# Fitting a nanobody to a polar site on MATA-HMG

A surface rich in glutamine and asparagine poses an awkward problem. Its amides already hydrogen-bond to water, so a binder that buries them must supply well-placed partners in return. This site on MATA-HMG from Rhizophagus mixes such amides with charged side chains and prolines, spread over helices and loops.

Target sequence: MSIVQEVEMLRQEIANGPPLFPPPNDNAEELSKQFKRKNTRSKKLVNCRMLVCYFIRNQTQQTYRKYVINKVAGELWRTTTRNNKLAYKNLCNQINSIINQ

Starting nanobody: QLQLVESGGGLVQAGGSMRLSCAASGTISSYNVGWHRQAPGKQRELVARIYNDRTYYDDSVKGRFTISRDNTKNTVYLQMNSLKVEDTAVYYCAANDLSKAVYGGRGKLYWGQGTQVTVSS

Folding the sequences together gives this model.
């Protein structure tokens, strides 16, 4: 399957699925466990792109290459509203506060 | 942990119809539930998926298959009409809870054991 075909398939699955904006899950404590448990040595921050990609993976049932998920996440981020971006930034800040304490 | 049991598979002639059921061990109202299939020698592929009133279909089945849900029975159905020999596969039900993103199960999705669908010419 070509990159172009895979991107379009992902766009269709997302368009016919639950909204990604605002964040579909805002429980920072639950979300932090997903990032903290896998690698606890690093003080690396979770960013909004990582979180959008995580929600895409969580709600899609077809498997997509990482490049494809990241490309579509970037497109969605550029086209969403300021309020949705703020909601994601606040959630990321809450997650990072939990992970790095 | 959610358990899924598929049923309704069997042998059917081309052009015929069949309805698959996926019975869940618990409440599925917050779940993203899909039907996948795996033909011999091929990779498993998503066929249809339902979350609330939103449905997705692969182009190969659009117009012929219908996914639906009965939350009172914790069951998801796949109505398959105008069946083709190419639809012959093991059909699997898969589900993930979209209300609890950090809930661990076996990997990303809970899977059933599968039900065989064989379409004869």
């Amino acid at each position: 399957m070509s990159i172009v075909q895979e991107v379009e398939m992902l766009r269709q699955e997302i368009a016919n699925g639950p909204p990604l904006f605002p964040p579909p899950n805002d429980n920072a404590e639950e979300l932090s466990k997903q990032f903290k448990r896998k690698n606890t040595r690093s003080k690396k921050l979770v960013n909004c792109r990582m979180l959008v990609c995580y929600f895409i993976r969580n709600q899609t049932q077809q498997t997509y290459r990482k490049y494809v998920i990241n490309k579509v996440a970037g497109e969605l981020w550029r086209t969403t509203t300021r309020n949705n971006k703020l909601a994601y930034k606040n959630l990321c800040n809450q997650i990072n506060s939990i992970i790095n304490q | 942990q959610l358990q899924l049991v598929e049923s309704g598979g069997g042998l059917v002639q081309a052009g015929g119809s069949m309805r698959l059921s996926c019975a869940a061990s618990g409440t599925i109202s917050s779940y993203n539930v899909g039907w996948h299939r795996q033909a011999p020698g091929k990779q498993r592929e998503l066929v249809a998926r339902i979350y609330n009133d939103r449905t997705y279909y692969d182009d190969s089945v659009k117009g012929r298959f219908t996914i639906s849900r009965d939350n009172t029975k914790n069951t998801v159905y796949l109505q398959m009409n105008s069946l083709k020999v190419e639809d012959t596969a093991v059909y699997y039900c898969a589900a993930n809870d979209l209300s609890k993103a950090v809930y661990g199960g076996r990997g990303k999705l809970y899977w059933g054991q599968g039900t065989q669908v064989t379409v004869s010419s």

Every structure and binding outcome here is computed rather than measured. Residues are numbered sequentially along each chain, not by an antibody scheme. Each variant is compared with the template, the best design so far, which is initially the starting nanobody.

## Around the target's Gln61 loop

The first variant combines the binder swaps p.Asn32Met in CDR1 and p.Leu109Arg in CDR3. Asn32 hydrogen-bonds to the backbone of target Gln59 and, through its own backbone, to target Gln61, against which Leu109 rests. Predicted binding is far worse than the template's. No reliable pose emerges, and either the lost amide or the added charge could be responsible.

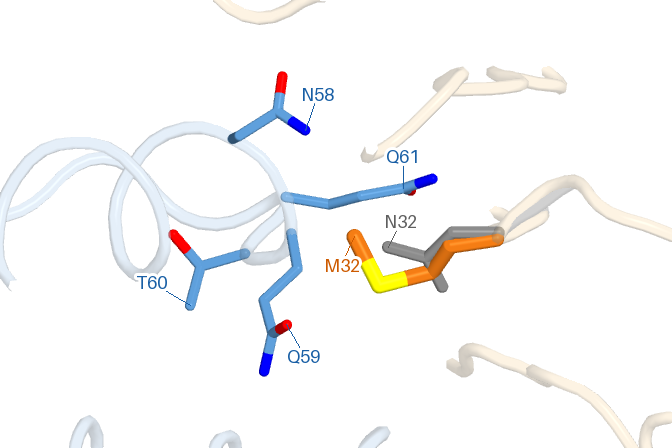
The p.Asn32Met swap overlaid on the template's pose, with the old side chain gray, the new one orange and target Asn58 to Gln61 blue. These views use one predicted model apiece and draw its polar contacts as dashes; only those that persist from model to model count as bonds in the text.

At the base of CDR3, p.Ala94Met enlarges a residue whose backbone hydrogen-bonds to target Gln61. The swap severely undermines the modelled interaction. The binder's placement is uncertain, but methionine keeps the same backbone groups, so crowding is a plausible cause.

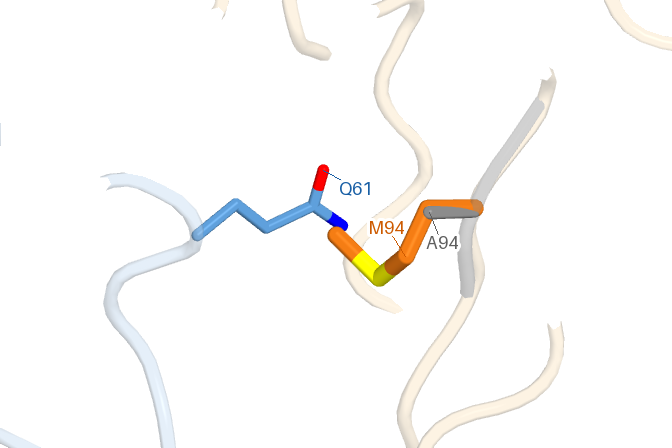
The p.Ala94Met swap overlaid on the template's pose, beside target Gln61.

Next door, p.Ala95Asn replaces a residue that only grazes target Gln61. Predicted target engagement is greatly reduced, with no dependable pose. So slight a contact does not explain the loss, which may arise within the nanobody's own fold.

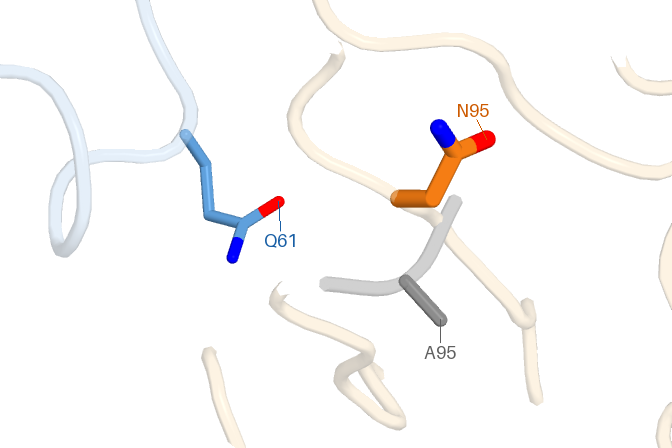
The p.Ala95Asn swap beside target Gln61.

In CDR3, p.Asn96Arg exchanges an amide that hydrogen-bonds to the backbone of target Asn58 for a long cation. Binding is expected to be far weaker than the template's. The new contacts cannot be assigned, though arginine may be too long for a position so near the target's main chain.

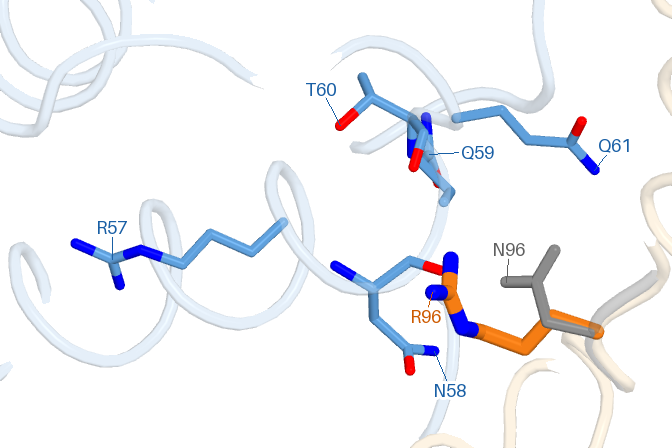
The p.Asn96Arg swap overlaid on the template's pose, with target Arg57 to Gln61.

With p.Asn96Lys, a slimmer cation replaces the same partner of target Asn58. The computed interaction is badly undermined and the pose unresolved. Together, lysine and arginine suggest that long, positive side chains fit poorly here.

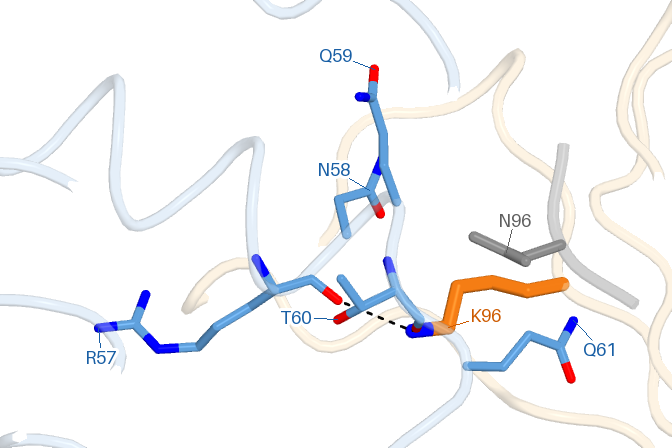
The p.Asn96Lys swap with target Arg57 to Gln61.

Back in CDR1, p.Asn32Ser puts a short hydroxyl side chain on the residue that bonds to target Gln59 and Gln61. Predicted engagement falls sharply. There is no trustworthy pose to inspect, but serine may be unable to reach the Gln59 backbone, so polarity alone seems insufficient.

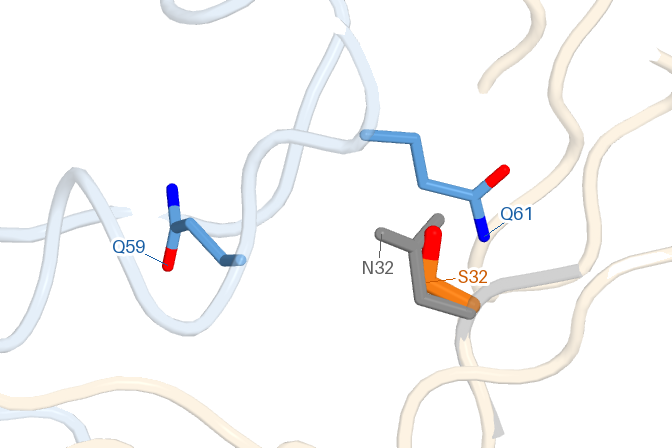
The p.Asn32Ser swap overlaid on the template's pose, with target Gln59 and Gln61.

## Between the target's Pro18 and Gln61

The CDR3 swap p.Leu98Arg adds charge where leucine lies against target Pro18 and Gln59. Modelled binding is worse than the template's. The pose is uncertain, though a proline ring would offer little compensation for stripping water from a charged group.

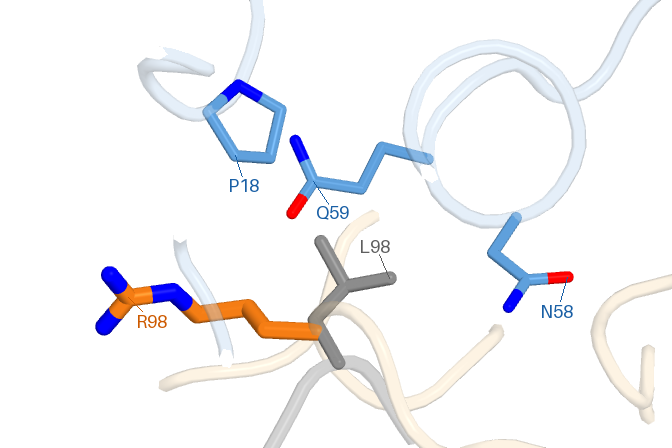
The p.Leu98Arg swap with target Pro18, Asn58 and Gln59.

Another CDR3 variant pairs p.Asn96Pro with p.Leu109Ile, altering the residues that bond to the target's Asn58 backbone and cover its Gln61, respectively. The predicted interaction is greatly weakened, leaving no clear binding geometry. Proline restricts the backbone and isoleucine branches close to it, but their effects cannot be separated.

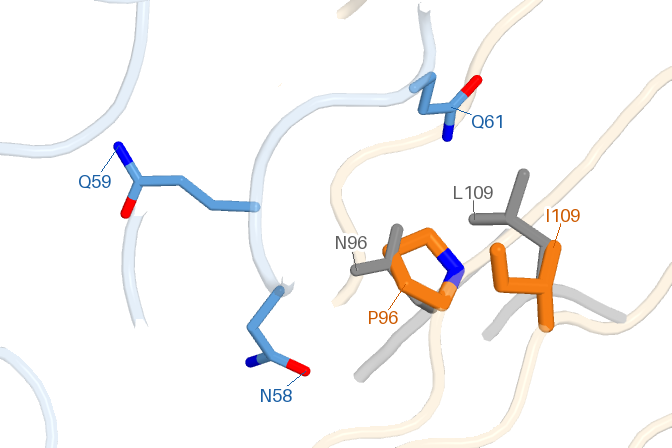
The p.Asn96Pro and p.Leu109Ile swaps overlaid on the template's pose, with target Asn58, Gln59 and Gln61.

In CDR2, p.Tyr51Met substitutes a flexible chain for the ring that sits against target Pro18. Computed engagement is much reduced, and the binder has no well-defined placement. Aromatic faces pair well with proline rings, a fit that methionine probably cannot reproduce.

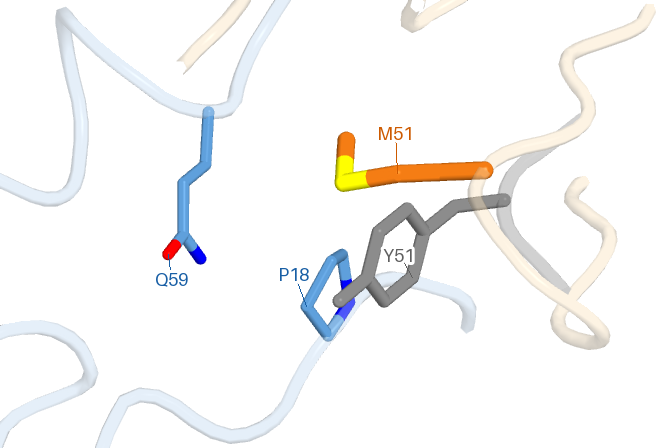
The p.Tyr51Met swap with target Pro18 and Gln59.

Also in CDR2, p.Arg49Tyr changes a residue that forms a salt bridge with target Glu13, bonds to the target's Asn16 backbone and leans on its Gln61. Predicted binding is far poorer than the template's. No pose is reliable, but tyrosine lacks arginine's charge and spread of hydrogen-bond donors, which likely matters here.

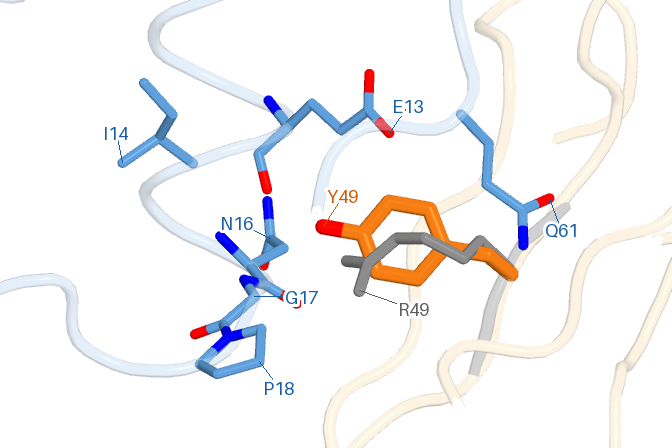
The p.Arg49Tyr swap overlaid on the template's pose, with target residues including Glu13, Asn16 and Gln61.

## CDR2 and CDR3 across the site

One variant joins p.Thr55Leu in CDR2 with p.Leu98Val in CDR3. Thr55 only brushes target Asn16, while Leu98 contacts target Pro18 and Gln59. The pair reinforces the modelled interaction, and this variant becomes the template. Both new side chains keep their predecessors' contacts. Elsewhere, the backbone of binder Lys100 gains a hydrogen bond to target Asn58, and binder Tyr103 meets target Gln34. CDR3 may be settling differently, but neither swap can take the credit alone.

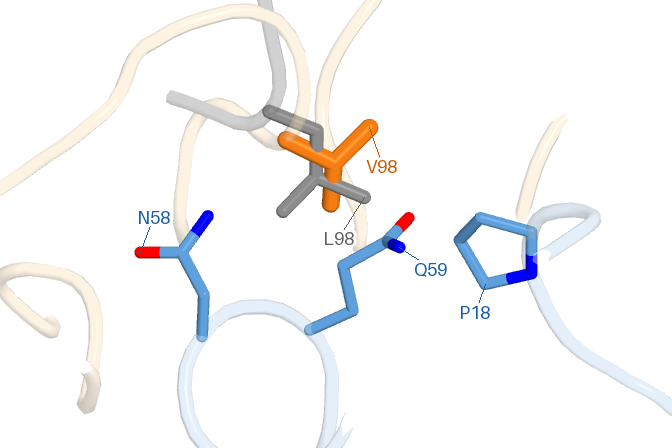
The p.Leu98Val swap with target Pro18, Asn58 and Gln59.

On this template, p.Asn96Leu removes an amide that bonds to both the target's Asn58 backbone and its Gln61. Predicted engagement drops steeply, so the template stands. Leu96 lies against target Gln59, and binder Asn32 gains contact with target Gln61. However, binder Gly34 and Leu109 lose their hold on that glutamine, and binder Gly105 loses a backbone bond to target Asn58. The new packing apparently fails to repay these losses.

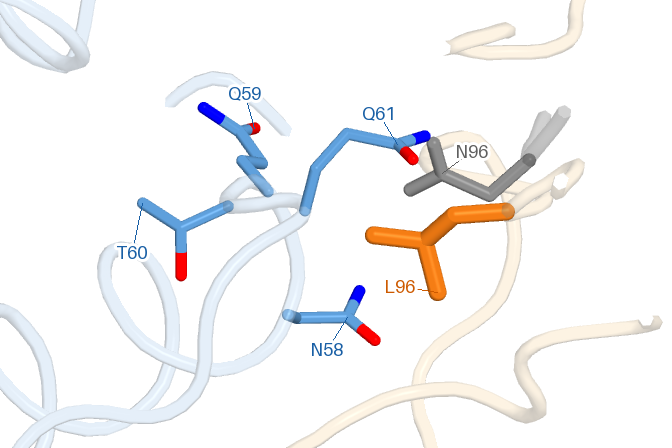
The p.Asn96Leu swap with target Asn58 to Gln61.

In CDR2, p.Arg54Tyr replaces a residue that lies along target Asn16 and Gly17 and bonds to the latter's backbone. Binding is predicted to be better than the template's, and the swap is carried forward. The tyrosine gives up that hydrogen bond but extends across target Pro18 and Pro19, a surface that plausibly suits an aromatic ring. Other contacts shift too: binder Tyr56 reaches target Asn16, while binder Val98 leaves target Pro18 and Gln59.

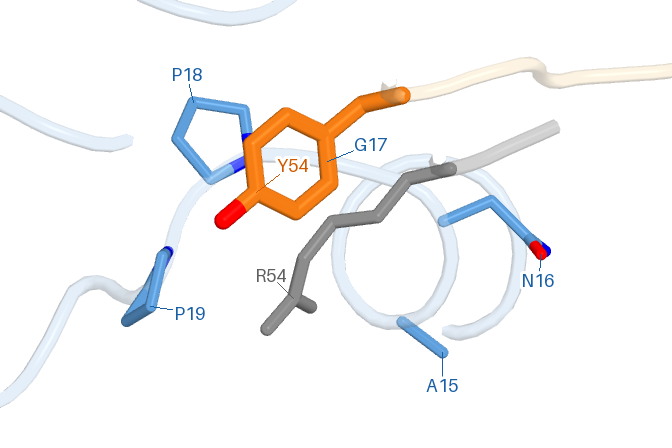
The p.Arg54Tyr swap with target Ala15 to Pro19.

With binder Tyr54 in place, p.Asn96Leu again replaces the amide bonded to target Asn58 and Gln61. The computed interaction is reinforced, making this variant the template. Leu96 now rests against target Asn58, as does binder Val98. Binder Asn32 gains a bond to target Gln61 and binder Tyr51 meets target Gln59, although binder Ala101 and Val102 lose contacts.

The two Leu96 variants differ only at binder position 54. Tyrosine there may seat the nanobody so that leucine, similar to asparagine in size, can pack usefully.

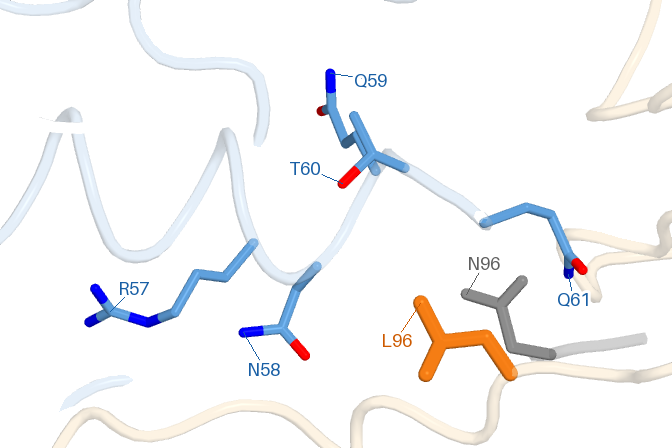
The p.Asn96Leu swap with target Arg57 to Gln61.

## CDR3 beside the target's Arg57 and Asn58

The swap p.Gly105Gln adds a side chain where the binder's backbone hydrogen-bonds to target Asn58. Predicted engagement is reduced, and glycine stays. Gln105 merely skims the target's Tyr54, Arg57 and Asn58, and its backbone bond is gone. Binder Arg106 also loses its bond to the target's Arg57 backbone, suggesting that the bulk displaces the loop.

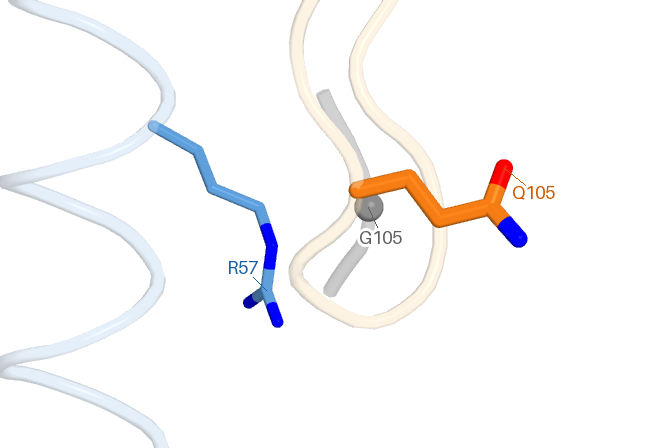
The p.Gly105Gln swap beside target Arg57.

With p.Gly105Ser, the same partner of target Asn58 takes a smaller side chain. Modelled binding is on par with that of the template, which is retained. Serine preserves the backbone bond, so the position seems to need smallness more than glycine itself.

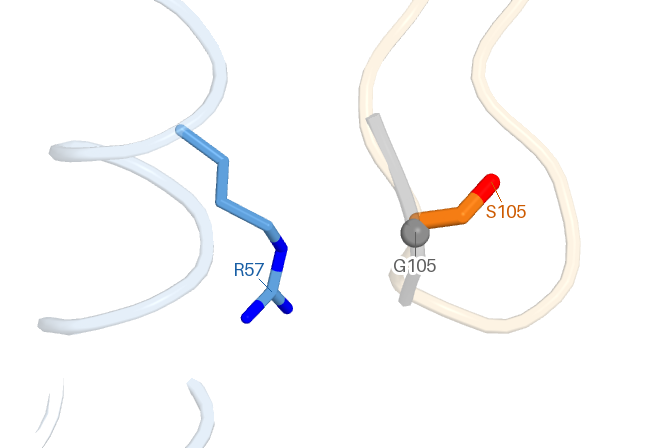
The p.Gly105Ser swap beside target Arg57.

## The whole interface

The best design overall carries p.Arg54Tyr, p.Thr55Leu, p.Asn96Leu and p.Leu98Val. It is predicted to bind far better than the starting nanobody, with a confidently modelled interface.

Its sequence: QLQLVESGGGLVQAGGSMRLSCAASGTISSYNVGWHRQAPGKQRELVARIYNDYLYYDDSVKGRFTISRDNTKNTVYLQMNSLKVEDTAVYYCAALDVSKAVYGGRGKLYWGQGTQVTVSS

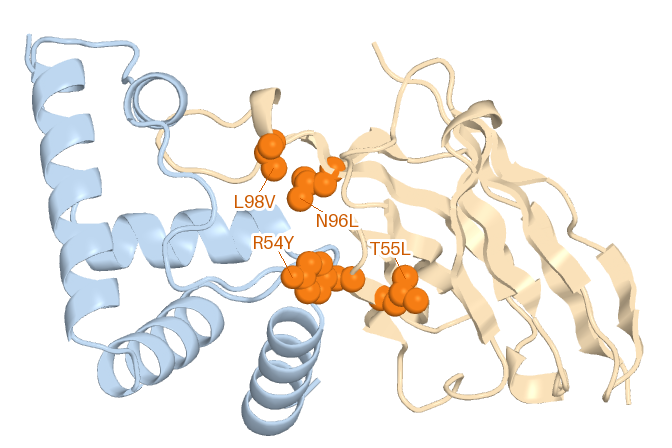
The final complex, with the target pale blue, the binder pale orange and side chains that differ from the start as orange spheres.

The predictions favor a binder that surrounds target Gln61, using Asn32, Arg49, the backbone of Ala94 and the framework residues His36 and Leu46, though the framework pair is never varied. Binder position 32 prefers asparagine, and position 49 an arginine that can reach the backbone of target Glu13 and Asn16. Aromatic rings at binder positions 51 and 54 suit the patch around target Pro18.

In CDR3, the predictions favor alanine at 94 and 95, a compact nonpolar residue at 98 (valine is tested only alongside Leu55), and glycine or serine at 105, within a stretch whose backbone bonds to target Gln34, Arg57 and Asn58. Leucine beats asparagine at 96 only once binder Tyr54 is present. The changes to avoid are long cations at 96 or 98 and added bulk at 94, 95 or 105.